# Minibinder mutations against an Acinetobacter lectin domain

The target was a ricin-type beta-trefoil lectin domain protein from Acinetobacter.

Target sequence: MPTPMPYPAQTLQQKVKIKTYDGRCVDFSRSNQRSIQTSHCHDGTNQHFIFHPDQSITVQGKCLDVAGKQKHDGAEVIAYTCNGQSNQKWYLDGQRIRSADTGKCLDIYNGKMKMYSCNQNRGQKFSFIAL

Starting minibinder sequence: MKYEKKYKELVEKNKEVFEEIEKKGYKVVALLPTKDGKLTFMIVFPNATDEEEQKKLLKKLKNVEIISTAVEDGNFQFFIRLLK

Predicted starting complex, target first:
């Protein structure tokens, strides 16, 4: 007999698609298994993200990560093995998602996810589709 | 962890509301905390959901505030922050 899942566990595991200003979805690259990019929205699990209570964001078991723990504008955002470091921790600021390490914003720039100082750029505004 | 305990407290305080949400097939999505460590979550109502039902359900939530709303794919989204 299956054990009923506690409601908090179910809520904490809810997957979302992350939608960008141009109607595309945030996408973990199937081809290189590293890059975070935008792509046409589809039902592939490489577009299914989970927000966790430890401030991490995961896709296919990997964590959104500011590559190399870089602090500058233009730093690359990737999916990487979860390690609990601050460059894998995030917080919400309205429609923006900000690094706990630097306070910079996730930003779609030329179809790639990067870190930039927070501004009013539409590339820094995200919405969510609950699955 | 600190946020896991806060989620458990949120659910316990709002147990009846979250059970009602689950029964009706609405969605609750845990989101990232805000900078000051306040937990956030999103409740999603399907397009056809009566506005008065939404208000009644949301009014039952304890120790929270609605910080914003959105419409995505025709569904109503309420972004909610824990006050403590």
């Amino acid at each position: 007999m299956p054990t009923p899942m506690p409601y908090p566990a179910q809520t904490l595991q809810q997957k979302v698609k992350i939608k960008t200003y141009d109607g595309r979805c945030v996408d973990f690259s199937r081809s290189n298994q590293r890059s975070i990019q935008t792509s046409h929205c589809h039902d592939g699990t490489n577009q299914h993200f989970i927000f966790h209570p430890d401030q991490s964001i995961t896709v296919q078991g990997k964590c959104l990560d500011v590559a190399g723990k870089q602090k500058h504008d233009g730093a690359e955002v990737i999916a990487y093995t979860c390690n609990g470091q601050s460059n894998q921790k995030w917080y919400l600021d309205g429609q923006r998602i900000r690094s706990a390490d630097t306070g910079k914003c996730l930003d779609i720039y030329n179809g790639k996810m990067k870190m930039y100082s927070c501004n009013q750029n539409r590339g820094q505004k995200f919405s969510f589709i609950a699955l | 962890m600190k946020y896991e305990k806060k989620y458990k407290e949120l659910v316990e305080k709002n147990k009846e509301v979250f059970e009602e949400i689950e029964k009706k097939g609405y969605k609750v999505v845990a989101l990232l905390p805000t900078k000051d460590g306040k937990l956030t979550f999103m409740i999603v109502f399907p397009n056809a959901t009566d506005e008065e039902e939404q208000k009644k359900l949301l009014k039952k939530l304890k120790n929270v505030e609605i910080i914003s709303t959105a419409v995505e794919d025709g569904n109503f989204q309420f972004f909610i922050r824990l006050l403590k």

All structures were computed rather than measured, so every effect on binding is a prediction.

## The binder's sheet and neighboring positions

The first design combined T40V and D73S, and predicted binding improved. Binder Val40 packed against target Leu92, which threonine had only grazed, plausibly a better nonpolar match. Ser73 gave up the aspartate's salt bridge to target Lys19, while binder Leu31 gained contact with target Phe128. Neither mutation could be credited alone, and both entered the working design.

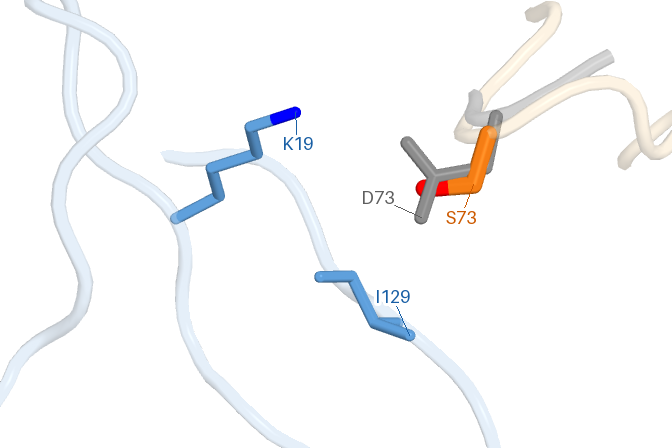
D73S near target Lys19 and Ile129, with the old side chain in gray, the new one in orange and target residues in blue. Dashes in these pictures mark polar contacts in a single prediction; the discussion ignores those that don't recur across predictions.

When E22I and A30L were introduced, modeled binding improved again. Helix position 22 lost its contact with target Met5. On the binder's first strand, Leu30 reached beyond target Leu12 to His52 and Pro53, and its backbone hydrogen bond moved from target Gln13 to Leu12. The larger side chain may have filled space that alanine left empty. Both mutations were carried forward.

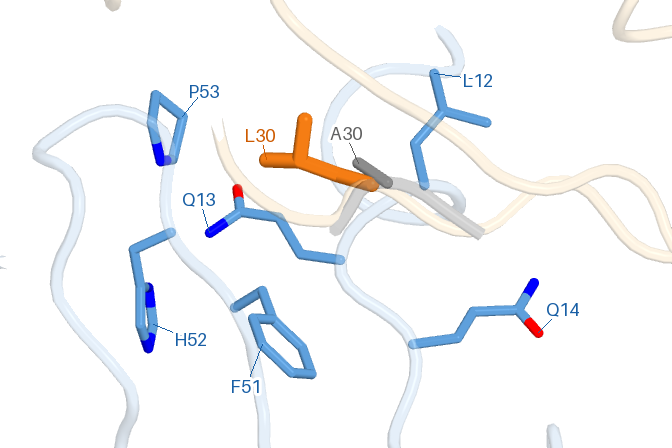
A30L with target Leu12, Gln13, His52 and Pro53.

## The pocket around binder position 32

E12D with L32Y seemed to diminish predicted affinity sharply. Binder position 12, in the helix, had little target contact either way. Binder Leu32, on the first strand, had occupied a largely nonpolar pocket formed by target Phe51, Gln55, Ile57, Trp90, Tyr91 and Leu92. Tyrosine hydrogen-bonded to the Gln55 backbone but lost Tyr91 and Leu92, suggesting a poor fit.

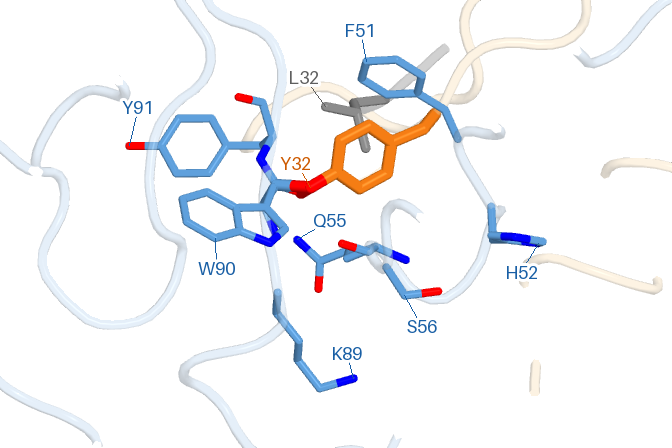
L32Y among target Phe51, His52, Gln55, Trp90 and Tyr91.

For L32H with E72R, the prediction was much weaker binding than the working design. Binder His32 formed hydrogen bonds to the backbone of target His52, Ser56 and Trp90, but also lost Tyr91 and Leu92. On the binder's third strand, arginine removed Glu72's salt bridge to target Lys19 and hydrogen bond to Ser127. Either burying a polar ring or reversing the charge could have been costly.

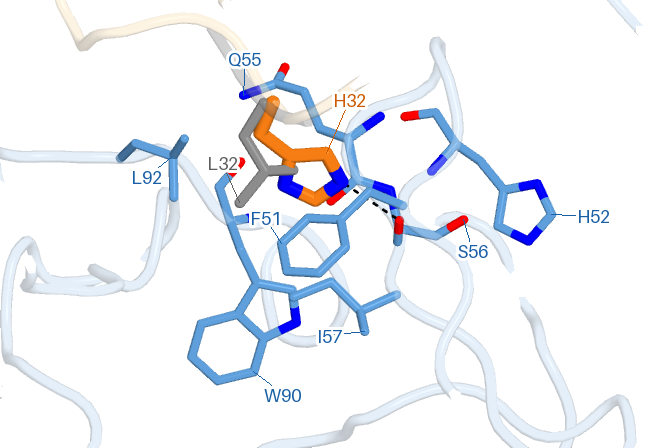
L32H among target Phe51, His52, Ser56, Trp90 and Leu92.

The next design carried E12M and L32V, and the computed outcome was a decline. Binder Met12 stayed clear of the target. Val32 touched the same pocket residues as leucine, though its shorter side chain may have filled the space less well, and binder Leu31 lost target Phe128. None of these position 32 designs was kept.

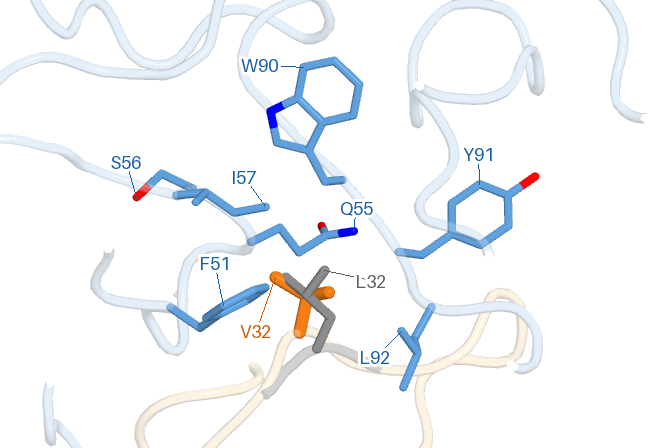
L32V among target Phe51, Ile57, Trp90 and Leu92.

## Binder strand positions 28 and 44

With V28P introduced, predicted binding stayed about the same. Proline preserved this first-strand position's contact with target Leu12. Binder Lys27 lost a hydrogen bond to the target Ala130 backbone, perhaps offset by new packing from binder Lys15 and Val44. The working design retained valine.

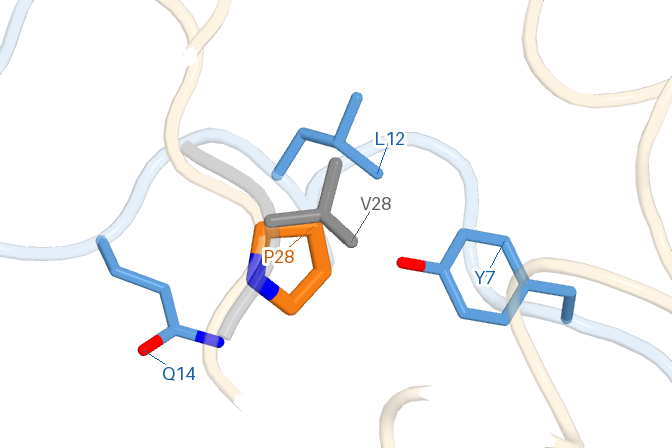
V28P with target Tyr7, Leu12 and Gln14.

V44T appeared to enhance modeled affinity and joined the working design. Both side chains, on the binder's second strand, only brushed target Ala130. Binder Val29 gained packing against target Val16 and Ala130, but Lys27 lost its hydrogen bond to Ala130 and Glu72 its contact with target Ile129. These contacts did not clearly explain the gain.

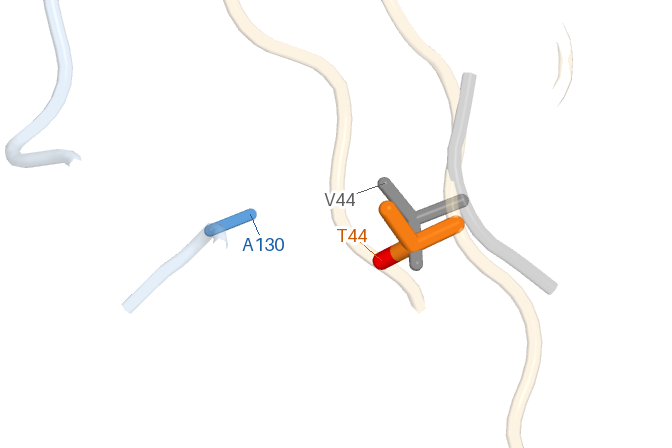
V44T beside target Ala130.

## The helix and first strand around target Leu12

L30A with L32I was predicted to bind far more weakly than the working design. Binder Ala30 kept its backbone hydrogen bond but no longer reached target His52 or Pro53, while Ile32 retained leucine's pocket contacts. In the binder helix, Val11 and Phe18 lost their packing on target Leu12, and Tyr7 its hydrogen bond to that residue's backbone. The pair was dropped.

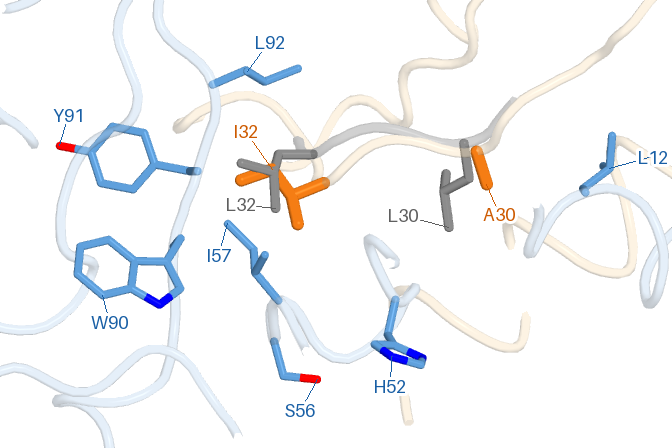
L32I and L30A with target Leu12, His52, Ile57 and Trp90.

Pairing L10R with L30A produced a decline in predicted binding, and this pair was also dropped. Arginine removed the binder helix's slight contact with target Leu12 at position 10. Ala30 kept only its backbone hydrogen bond, and binder Tyr7 disengaged from Leu12. Both alanine designs pointed toward a role for Leu30's bulk, although neither isolated it.

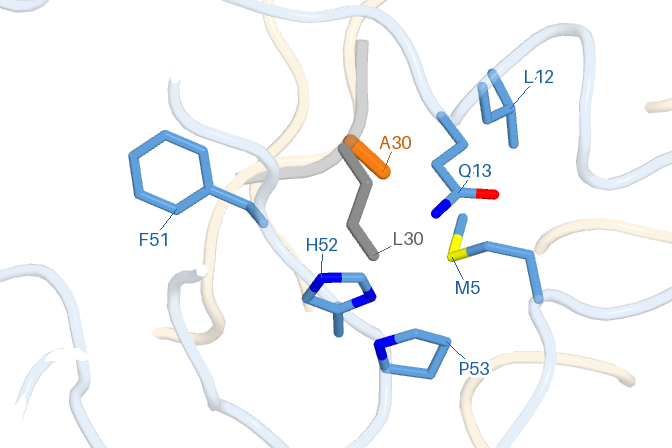
L30A with target Leu12, His52 and Pro53.

When V11L and F18Q were introduced, computed binding weakened greatly. Both binder helix positions had packed against target Leu12, and neither replacement held a steady contact. Binder Tyr7 and Leu30 also lost their hydrogen bonds to Leu12. The nonpolar cradle around this residue had apparently come apart, and the design was set aside.

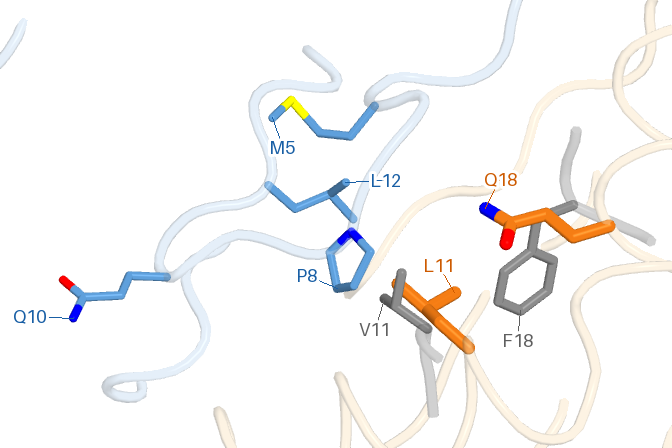
V11L and F18Q with target Met5, Pro8, Gln10 and Leu12.

E19K seemed to leave predicted affinity intact. Neither side chain at this binder helix position engaged the target steadily, which probably explained why the charge reversal was tolerated. It was not adopted.

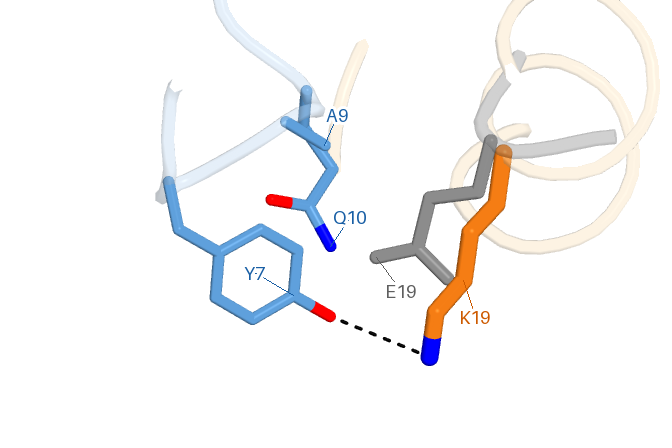
E19K near target Tyr7, Ala9 and Gln10.

For K2A with K27I, the modeled result was far weaker binding. Binder position 2 had no steady contact in either form. On the first strand, Lys27 had lain against target Ala130 and Leu131, whereas isoleucine exchanged Leu131 for Gln13. The binder shifted on the target, and its Tyr7 lost both Pro53 and the hydrogen bond to Leu12. Both lysines were retained.

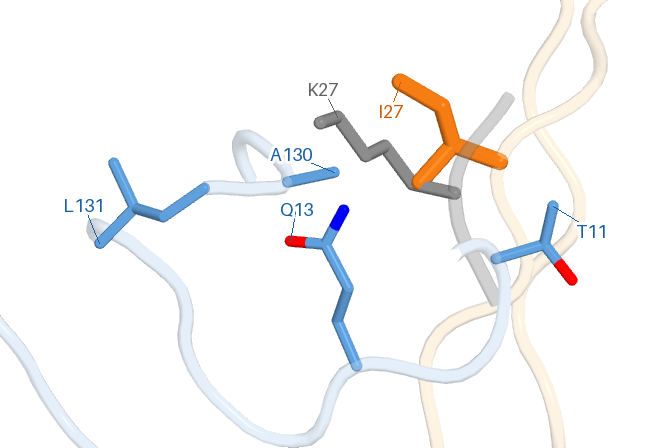
K27I with target Gln13, Ala130 and Leu131.

## Aromatic contacts and the binder helix

The single mutation L31Q brought a decline in predicted binding and was rejected. Like leucine, glutamine on the binder's first strand lay against target Phe51 and Phe128. The penalty therefore probably came from placing a polar amide against nonpolar rings that could not satisfy its hydrogen bonding.

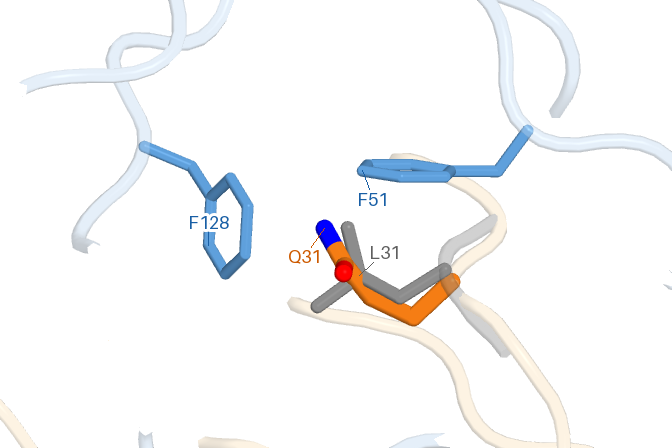
L31Q with target Phe51 and Phe128.

With Y7F and L30V introduced, expected binding weakened substantially. Binder Tyr7 had hydrogen-bonded to the target Leu12 backbone and packed against Leu12, Gln13 and Pro53. Phenylalanine, lacking the hydroxyl, contacted Pro8 instead as the binder shifted. Val30 lost its backbone hydrogen bond along with target His52 and Pro53. Neither mutation was kept.

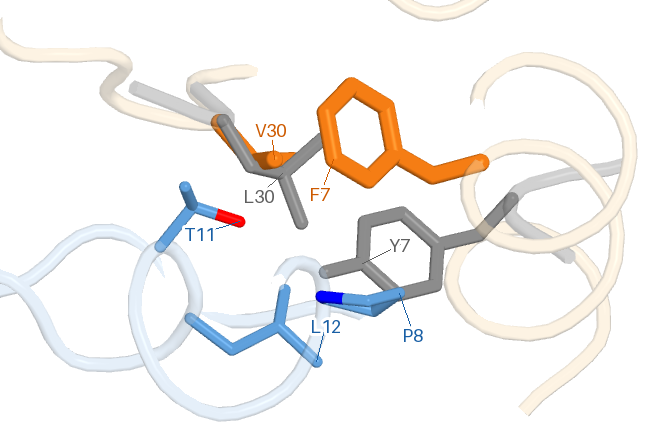
Y7F and L30V with target Pro8, Thr11 and Leu12, the old binder overlaid on the new pose.

Y7F with V29A also appeared to diminish predicted affinity, though less severely, and was discarded. Here binder Phe7 kept the tyrosine's packing partners but again lacked its hydrogen bond. On the first strand, Ala29 only grazed target Val16 and Ala130, where valine had packed. Either loss could have contributed.

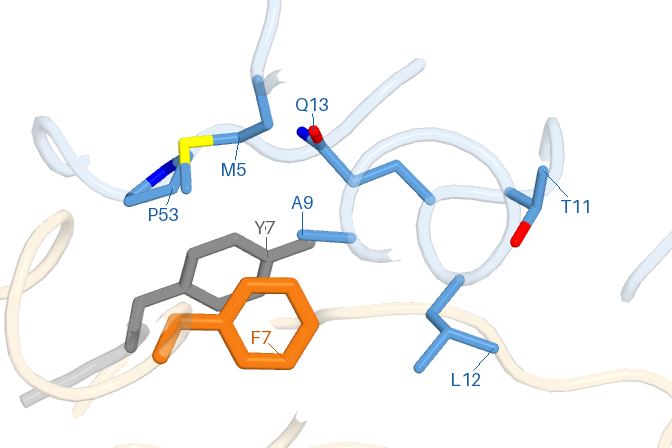
Y7F with target Ala9, Leu12, Gln13 and Pro53.

For E19Q, predicted binding was essentially unchanged from the working design. Glutamine in the binder helix picked up a contact with target Tyr7 that glutamate had lacked, apparently of little value. Glutamate was retained.

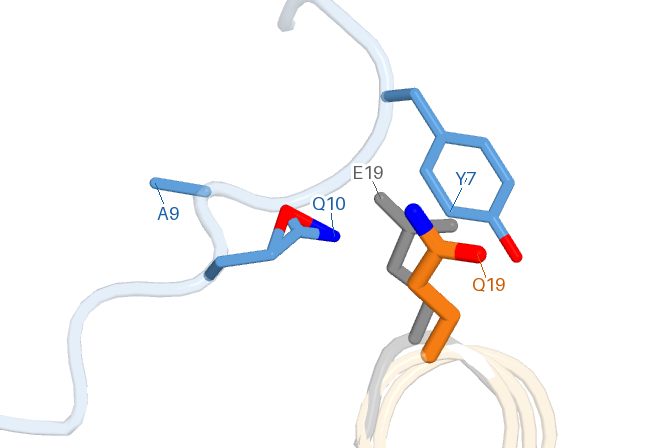
E19Q near target Tyr7, Ala9 and Gln10.

## The pocket and adjoining binder loop

Combining L32K and K35Q led to a steep decline in predicted binding. No reliable bound arrangement emerged, so new contacts could not be assigned. Binder Leu32 had filled the pocket, and loop residue Lys35 had rested on target Tyr91. The cost of burying a charge at position 32 was a plausible cause, and the pair was abandoned.

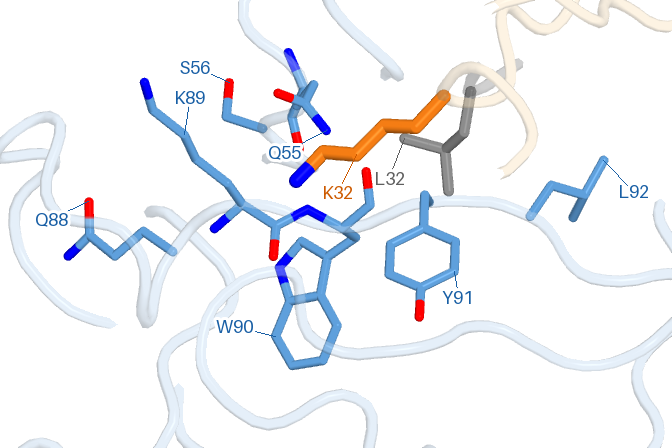
L32K with target Gln55, Trp90, Tyr91 and Leu92, the variant overlaid on the earlier design's pose.

When L32F was introduced alone, modeled binding again weakened greatly. The ring kept most pocket contacts, exchanging target Gln55 for Leu92, but binder Tyr7 and Leu30 lost their hydrogen bonds to target Leu12, and Val11 its packing there. This suggested that an oversized pocket residue could disturb the neighboring site. Leucine was retained.

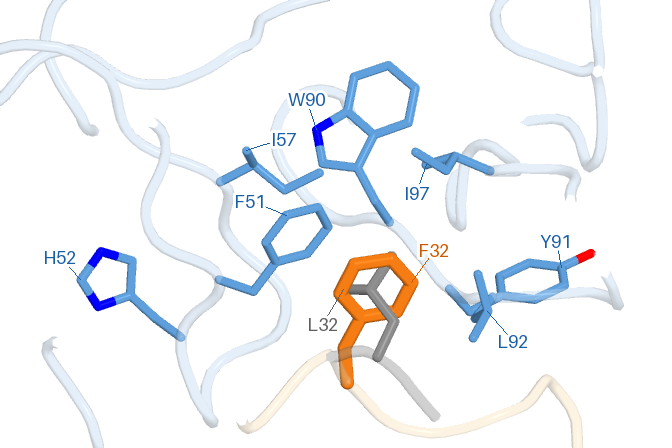
L32F among target Phe51, Ile57, Trp90, Tyr91 and Leu92.

## What the target favored

The best design carried E22I, A30L, T40V, V44T and D73S, and was predicted to bind far better than the starting minibinder.

Final sequence: MKYEKKYKELVEKNKEVFEEIIKKGYKVVLLLPTKDGKLVFMITFPNATDEEEQKKLLKKLKNVEIISTAVESGNFQFFIRLLK

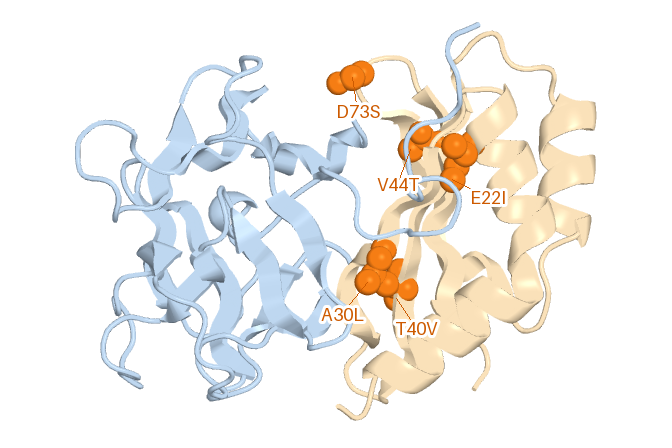
The final complex, with the target in pale blue, the binder in pale orange and side chains that differ from the start as orange spheres.

The predictions favored a largely nonpolar first strand at the center of the interface. Binder position 32 preferred leucine in the pocket lined by target Phe51, Ile57 and Trp90. Every alternative design fared worse, although only phenylalanine was tested alone. Position 31 favored a nonpolar side chain against target Phe51 and Phe128, and position 30 appeared to need leucine's reach to His52 and Pro53.

Target Leu12 was best served by packing from binder Val11 and Phe18, with hydrogen bonds from Tyr7 and the Leu30 backbone. On evidence from paired mutations, the predictions also favored keeping binder Lys27 and Val29 near target Ala130, Val40 against target Leu92, and Glu72 opposite target Lys19. Thr44 helped for unclear reasons, while positions 19 and 28 tolerated the changes tried. The modeled liabilities were rings, charge or beta-branching at position 32, polarity at 31, shorter side chains at 30, and changes that loosened the hold on target Leu12.